The binder covered a surface of an EthD family reductase from Rhodocyclales made of helices, neighboring strands and loops, where hydrophobic side chains lay beside polar and charged ones. The binder was a nanobody, numbered here sequentially along its chain rather than by an antibody scheme.

Target: MIKVTVMYPYVFGSRFDSEYYLCRHVPMVKKLLGDDLKRIDVDFGLVVDGCMQPEFSVMGHLHFESVEAFKASFGPHADMIQGDIQNYTDLIPKLQVSEIRALV

Starting nanobody: QVQLVESGGGLVQAGGSLRLSCTASGYTFSSYLLAWYRQAPGKERELVAAISSRGITTYADSVKGRFTISRDNTKNTVSLQMDSLKPEDTAVYYCNANFLDLDDLRFKNFWGQGTQVTVSS

Co-folded model of the target and the binder:
């Protein structure tokens, strides 16, 4: 099981429409990827103890069986999914693929 | 190697029009999200308009109805038609191309050198 994390860096004054992201973008991604998308979680960065802003304002975590499953599922829909980004943000996202390891 | 070259900037009177153009060399735009950003002195760079490979467009609220983004994949060109220009549109305008590279699983992000747009009152 692997996780694809899409991270939106915090930038002062940038736009992130969380309602569009949660109510329009994420449901579209779930529909397009279907059963290949095993789980999706969305995290919003917190300011802790009045300190610095989080490094990432929003993170989307998409779970797939494997890297190959992700590429095969996402590839045909890449243009539609990426083309929707500007509808909710002017940020340029970053991506990391990780192996999910269970805690004992 | 991707190189982005902007053209079409200049000085124009308020209410006038300009058309910016950006061309890629050594690469085909067909898979890329293309955008125009701008940066005024002392301000952060902001998105002006974006267009997906399938033609889905978005615009900053401050330019809706006045600016039009378009792309020509056969010429590897993205354009920004700017109508009804205002002094607050004065900035350096940057062409941007980005895509998720499925081979190395990273967003690739390319910027042009910028073109100056100056709108006089």
């Amino acid at each position: 099981m692997i996780k694809v994390t899409v991270m939106y860096p915090y930038v002062f004054g940038s736009r992130f429409d969380s309602e569009y992201y949660l109510c329009r973008h994420v449901p579209m991604v779930k529909k397009l990827l279907g059963d290949d998308l095993k789980r999706i979680d969305v995290d919003f960065g917190l300011v802790v103890d009045g300190c610095m802003q989080p490094e990432f304002s929003v993170m989307g975590h998409l779970h797939f069986e494997s890297v190959e499953a992700f590429k095969a599922s996402f590839g045909p829909h890449a243009d539609m999914i990426q083309g929707d980004i500007q509808n909710y943000t002017d940020l340029i996202p970053k991506l990391q693929v990780s192996e999910i390891r269970a805690l004992v | 190697q991707v190189q982005l070259v902007e053209s079409g900037g200049g000085l124009v009177q308020a209410g006038g029009s300009l058309r910016l153009s950006c061309t890629a060399s050594g690469y085909t735009f067909s898979s890329y999200l293309l955008a125009w950003y701008r940066q005024a002195p002392g301000k952060e760079r902001e998105l002006v308009a974006a267009i997906s490979s399938r033609g889905i467009t978005t615009y900053a609220d401050s330019v809706k109805g006045r600016f039009t983004i378009s792309r020509d994949n056969t010429k590897n060109t993205v354009s920004l038609q700017m109508d009804s220009l205002k002094p607050e549109d004065t900035a350096v305008y940057y062409c941007n191309a980005n895509f998720l590279d499925l081979d190395d699983l990273r967003f690739k992000n390319f910027w042009g050198q910028g073109t100056q747009v100056t709108v006089s009152s």

All structures and outcomes below were computed from models of the interface, not measured. Every mutation was in the nanobody, and each variant was compared with the baseline, the best design up to that point.

## Variant 1: across the CDRs

Leu33Val in CDR1 and Arg54Ser in CDR2 came with Asn98Leu and Arg106Lys in CDR3. Leu33 had packed against target Gln86, Arg54 had formed a salt bridge with target Asp79, and the other two had no steady contact.

Predicted affinity increased, and this became the baseline. Val33 packed against target Gln82, Leu98 grazed the target and Lys106 stayed clear. Binder Ser52, Ser53 and Ser54 all hydrogen-bonded to Asp79, so a cluster of small donors may have suited that carboxylate better than the salt bridge did.

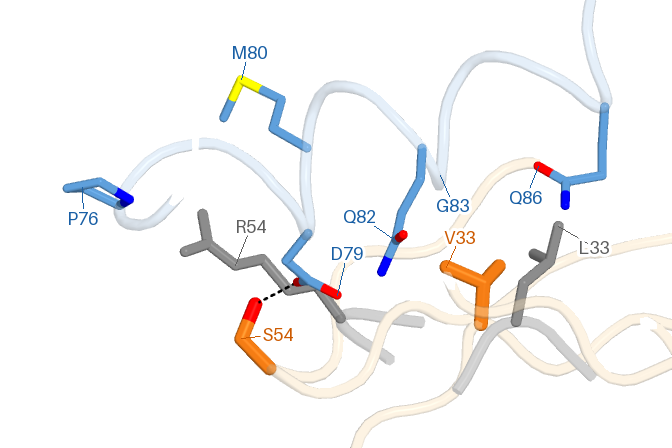
Leu33Val and Arg54Ser near target Asp79, Gln82 and Gln86, with old side chains gray, new ones orange and target residues blue. Throughout, dashed lines are the polar contacts of just the one model drawn; the discussion ignores those that don't recur across predictions.

## Variant 2: CDR2 and CDR3

Ser52Ala was combined with Leu98Arg, Leu102Trp and Phe107Trp. Ser52 had bonded to target Asp79, and Leu98 had brushed target Ile85 and Gln86. Leu102 had rested on target Phe70 and Phe74, and Phe107 on target Pro93, Lys94 and Leu95.

The set was predicted to impair binding severely, with no reliable placement of the nanobody. Crowding by the tryptophans was one possible cause.

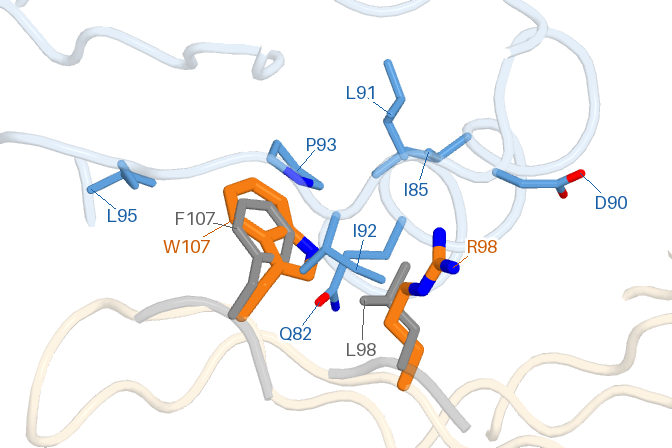
Phe107Trp and Leu98Arg with target Ile85, Pro93 and Leu95.

## Variant 3: positions 54 and 99

Ser54Leu replaced a hydrogen-bond partner of target Asp79, and Phe99Trp enlarged a CDR3 residue that scarcely reached target Gln82.

Predicted affinity was essentially unchanged, so the baseline stayed. Leu54 packed against Asp79 and Trp99 remained peripheral, suggesting that the Ser54 hydroxyl was replaceable.

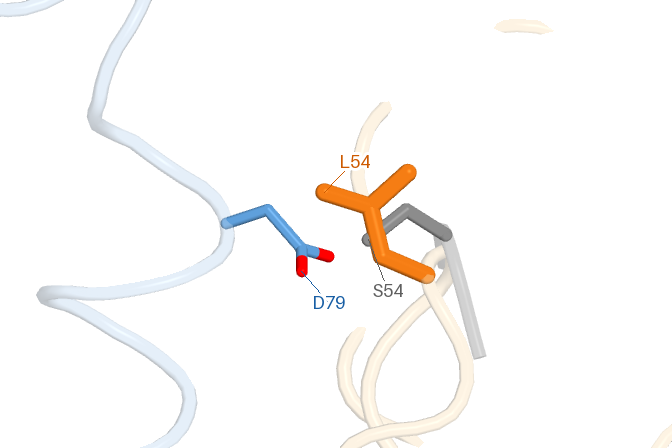
Ser54Leu beside target Asp79.

## Variant 4: positions 52 and 99

Ser52Tyr and Phe99Tyr changed a serine bonded to target Asp79 and a ring that grazed target Gln82.

The pair was predicted to destabilize the complex and was dropped. Tyr52 lay against target Asp79, Met80 and Gly83 without the hydrogen bond, while Tyr99 stayed marginal. Extra bulk at 52 was probably a poor substitute for a well-placed donor.

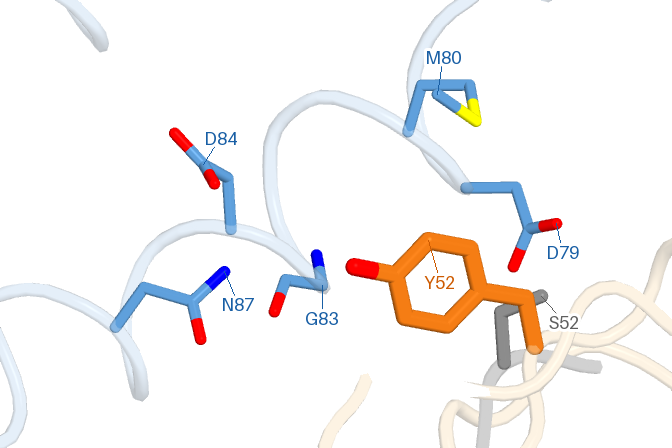
Ser52Tyr with target Asp79, Met80 and Gly83.

## Variant 5: CDR2 and CDR3

This variant carried Ser53Tyr, Thr58Arg, Phe99Ser and Leu102Met. Ser53 had bonded to target Asp79, while Thr58 and Phe99 had just reached target Asn87 and Gln82, respectively. Leu102 had covered target Phe70 and Phe74, its backbone bonded to target Lys71.

The changes were expected neither to help nor to hurt, and were not kept. Tyr53 retained a backbone bond to Asp79, and Arg58 bonded to Asn87. Met102 preserved the Lys71 bond and Phe74 packing, plausibly because methionine is a flexible hydrophobe of similar size to leucine.

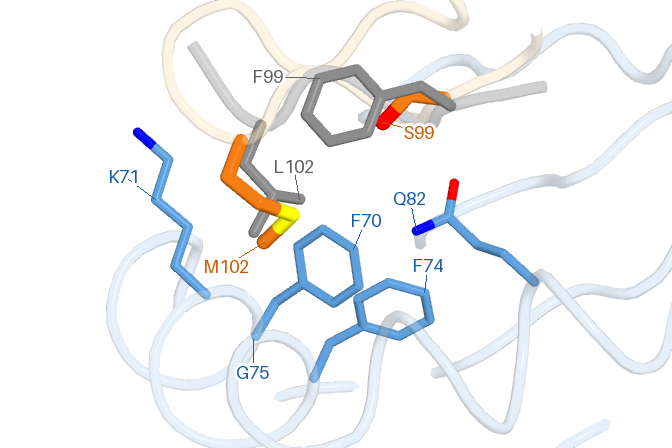
Leu102Met and Phe99Ser with target Phe70, Lys71, Phe74 and Gln82.

## Variant 6: positions 54 and 102

Ser54Gly and Leu102Gly removed side chains that had engaged target Asp79 and the target Phe70/Phe74 pair, respectively.

This was predicted to diminish binding, and the baseline held. Gly54 kept its backbone bond, but Gly102 only skimmed target Lys71. Uncovering the aromatic rings was the likelier cost.

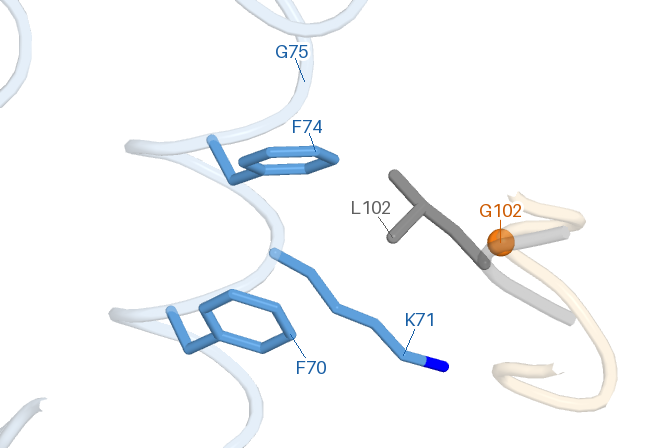
Leu102Gly with target Phe70, Lys71 and Phe74.

## Variant 7: positions 56 and 109

Ile56Leu altered a CDR2 residue with no lasting target contact, and Asn109Pro a CDR3 residue packed against target Ile92.

Predicted affinity fell sharply, and the binding geometry became uncertain. Proline restricts the backbone and lacks an amide hydrogen, so it may have distorted CDR3.

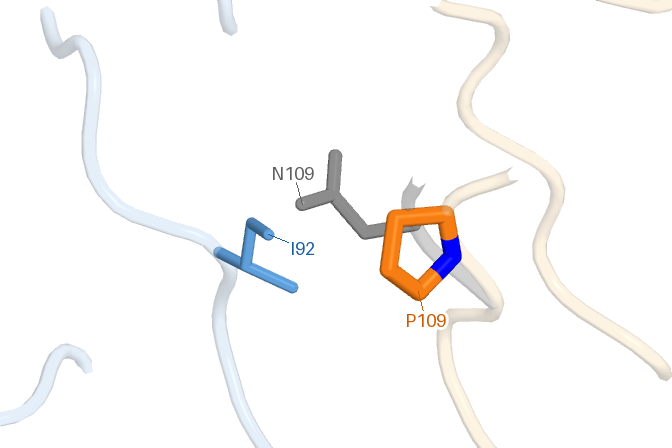
Asn109Pro next to target Ile92.

## Variant 8: mostly CDR2

Ser52Asn, Ser54Ala, Thr58Arg and Leu98Val went in together. Both serines had bonded to target Asp79, Thr58 had grazed target Asn87, and Leu98 had brushed target Ile85 and Gln86.

The combination was expected to hurt and was set aside. Asn52 bonded to the backbone of target Gly83 instead, Ala54 lost contact, and Val98 met target Ile92. Arg58 formed a salt bridge with target Asp90 but sat near target Arg15. That repulsion and the looser hold on Asp79 could both have contributed.

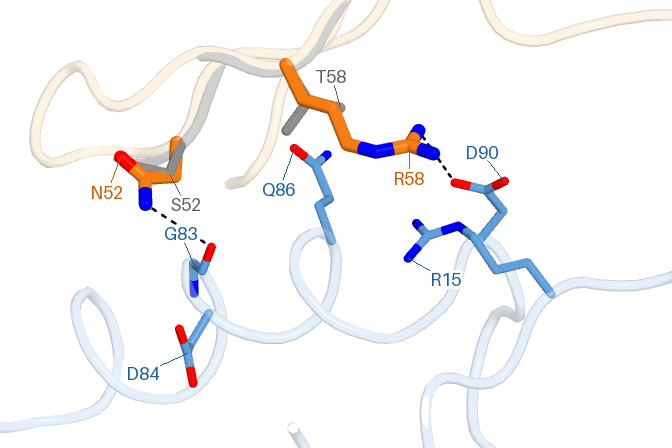
Thr58Arg and Ser52Asn with target Arg15, Gly83 and Asp90, the old binder laid onto the new pose.

## Variant 9: positions 99 and 108

Phe99Leu and Lys108Leu both lay in CDR3. Phe99 had barely reached target Gln82, and Lys108 had no steady partner.

The pair was predicted to boost binding greatly and became the baseline. Neither leucine gained a contact, so their own interactions did not explain the result. Elsewhere, binder Tyr37 packed against target Asp90, the backbone of binder Leu47 bonded to it, and binder Thr58 met target Asn87. A change in loop shape may have seated the framework better.

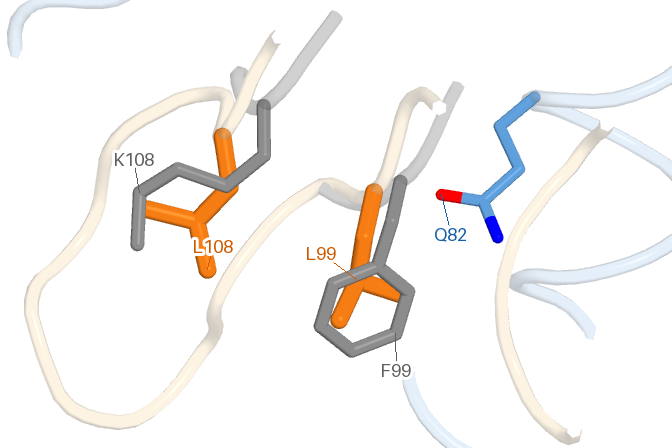
Phe99Leu and Lys108Leu with target Gln82.

## Variant 10: positions 102 and 107

Leu102Phe was paired with Phe107Ile. Leu102 had packed on target Phe70 and Phe74, while Phe107 now spanned target Val6, Ile85, Pro93, Lys94 and Leu95.

The complex was predicted to be strongly destabilized. Phe102 additionally reached target Gly75 and Ala78, but Ile107 kept only Pro93 and Leu95, and the bond from binder Leu47 to target Asp90 disappeared. Isoleucine probably could not fill the space the ring had occupied.

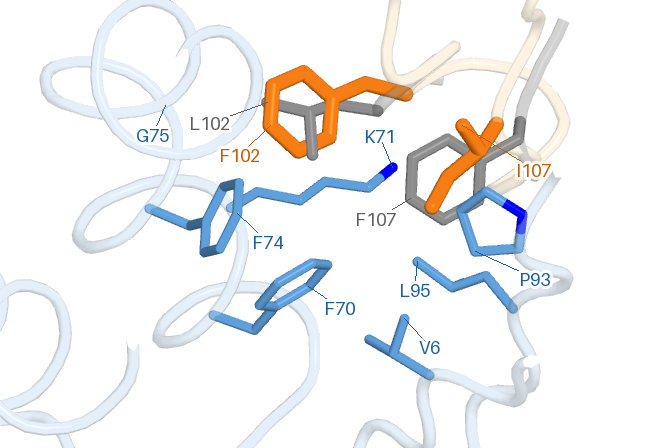
Leu102Phe and Phe107Ile with target Val6, Phe70, Phe74, Pro93 and Leu95.

## Variant 11: positions 31 and 54

Ser31Asp changed a CDR1 residue at the edge of target Gln82, and Ser54Gly removed a hydroxyl bonded to target Asp79.

These were expected to hurt badly, and no dependable pose emerged. The new carboxylate may have been repelled by Asp79, or glycine may have loosened CDR2.

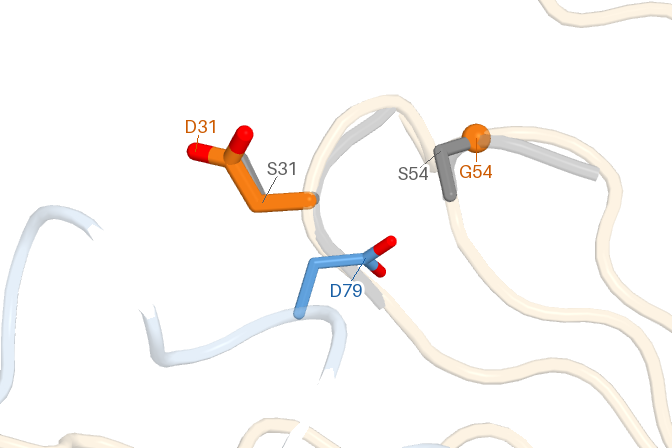
Ser54Gly and Ser31Asp with target Asp79, the variant laid onto the earlier design's pose.

## Variant 12: CDR1 and CDR3

Val33Thr accompanied Leu100His, Leu102Thr and Leu105Val. Val33 had touched target Gln82. Between them, the leucines had covered target Phe70, Lys71, Phe74, Leu95 and Val97.

Predicted affinity decreased steeply, leaving the nanobody's position unresolved. Shorter or more polar side chains were presumably a poor match for this greasy patch.

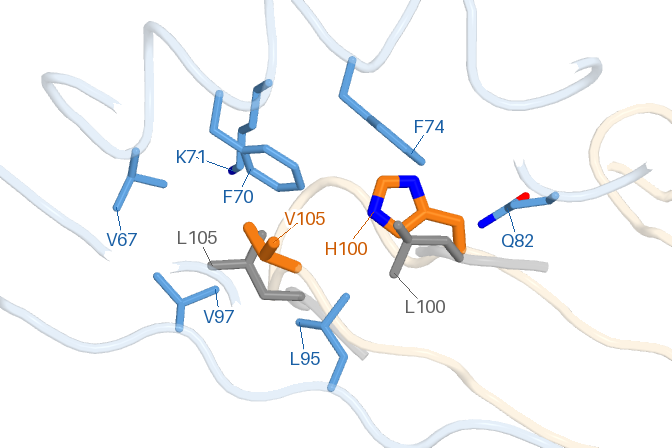
Leu105Val and Leu100His with target Phe70, Phe74, Leu95 and Val97.

## Variant 13: positions 31 and 107

Ser31His was tried with Phe107Ile. Ser31 had grazed target Gln82, and Phe107 had reached from the target's Pro93–Leu95 stretch to its Val6 and Ile85.

The variant was predicted to impair binding and was not adopted. His31 remained marginal, while Ile107 again missed Val6 and Ile85, strengthening the inference that the ring's reach mattered.

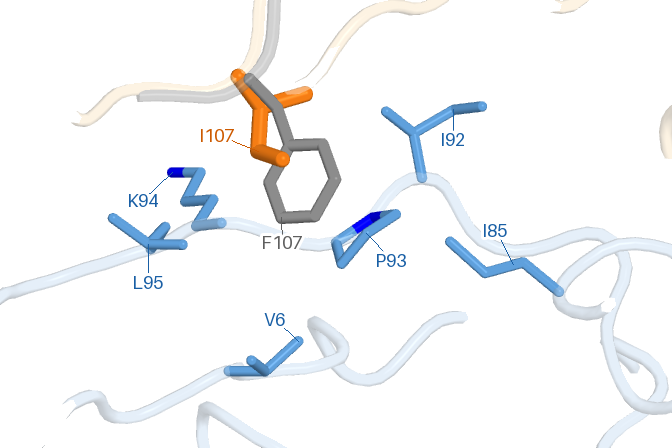
Phe107Ile with target Val6, Ile85, Pro93 and Leu95.

## Variant 14: positions 100 and 107

Leu100Asn and Phe107Ser put polar groups into CDR3. Leu100 had packed on target Phe74 and Leu95, its backbone bonded to target Gln82, and Phe107 had shared Leu95.

Binding was predicted to diminish drastically, with no trustworthy model of the complex. Losing both hydrophobes around Leu95 likely undermined the core of the interface.

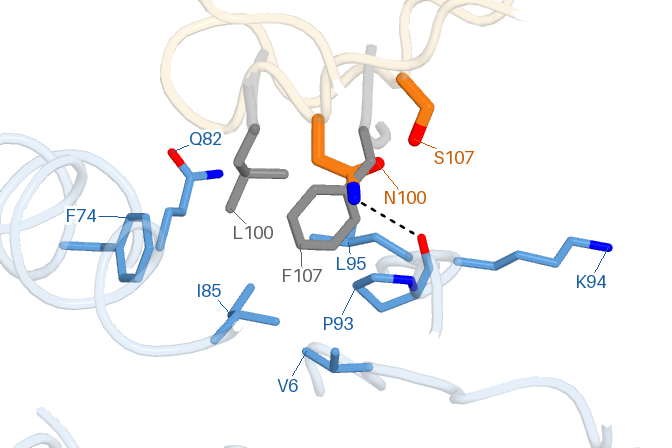
Leu100Asn and Phe107Ser with target Val6, Phe74, Ile85 and Leu95.

## Variant 15: positions 33 and 99

Val33Leu restored the starting residue, alongside Leu99Ser. Val33 had packed against target Gln82, which Leu99 only brushed.

A large drop in predicted affinity followed, so the baseline stayed. Leu33 returned to target Gln86, and the bonds from binder Ser52 to target Asp79 and binder Leu47 to target Asp90 were lost. The longer side chain may have shifted the nanobody, although Ser99, tolerated in variant 5, could also have undone the benefit of variant 9.

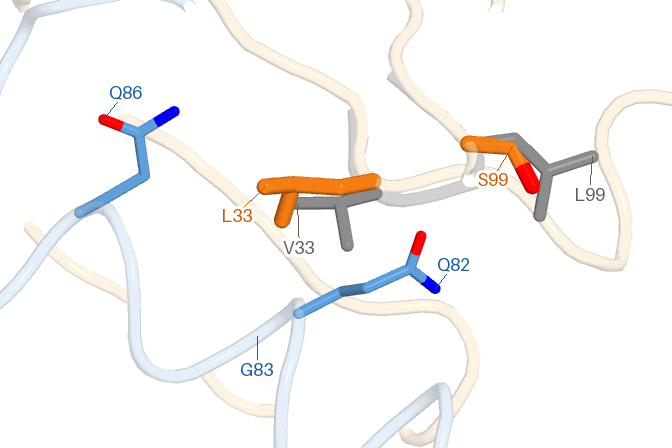
Val33Leu and Leu99Ser with target Gln82 and Gln86.

## Variant 16: positions 53 and 109

Ser53Gly came with Asn109Asp. Ser53 had bonded to target Asp79 through both side chain and backbone, and Asn109 had packed against target Ile92.

Together they were predicted to improve binding and were kept. Gly53 retained the backbone bond and Asp109 still touched Ile92, so the contacts offered no clear explanation.

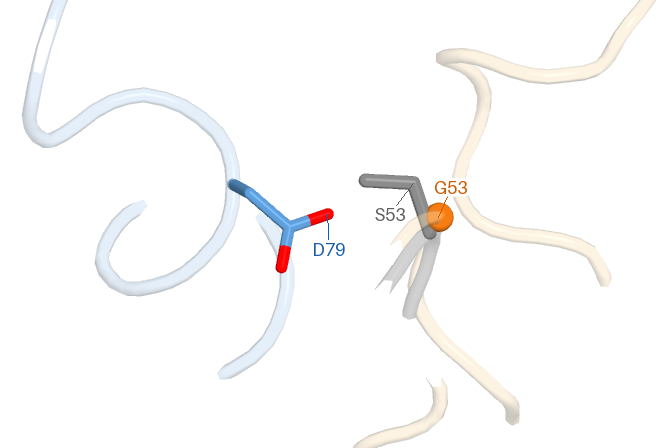
Ser53Gly beside target Asp79.

## The resulting design

Variant 16 was the best overall, with a confidently modelled interface and predicted binding far better than at the start. It carried Leu33Val, Ser53Gly, Arg54Ser, Asn98Leu, Phe99Leu, Arg106Lys, Lys108Leu and Asn109Asp.

Final nanobody: QVQLVESGGGLVQAGGSLRLSCTASGYTFSSYVLAWYRQAPGKERELVAAISGSGITTYADSVKGRFTISRDNTKNTVSLQMDSLKPEDTAVYYCNALLLDLDDLKFLDFWGQGTQVTVSS

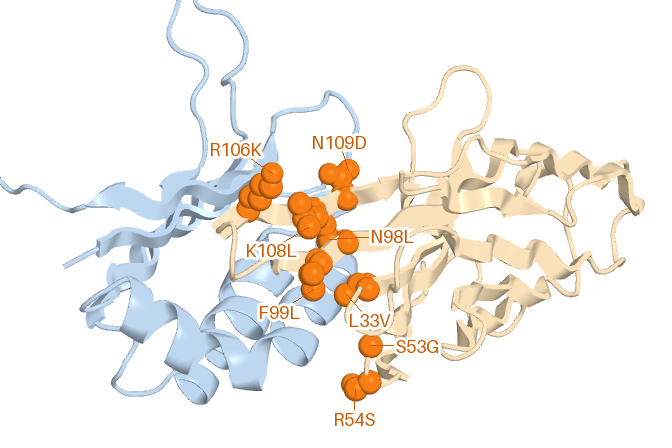
The final complex, with the target pale blue, the binder pale orange and side chains that differ from the start as orange spheres.

Because mutations always came in groups, the preferences at single positions remained inferences. The predictions favored a hydrophobic CDR3, with binder Leu100, Leu102 and Leu105 over target Phe70, Phe74, Leu95 and Val97, and binder Phe107 reaching target Val6 and Ile85. Methionine appeared tolerable at 102.

Around target Asp79, they favored a compact CDR2 offering the Ser52 hydroxyl and backbone donors at 53 and 54, where side chains were more negotiable. They also favored binder Val33 against target Gln82, leucines at 99 and 108, and framework Tyr37 and Leu47 meeting target Asp90.

The changes to avoid, judging by the predictions, were polar or shortened replacements for the contacting CDR3 hydrophobes, and loss of Ser52 or Phe107. Proline at 109, aspartate at 31 and glycine at 54 were also suspect.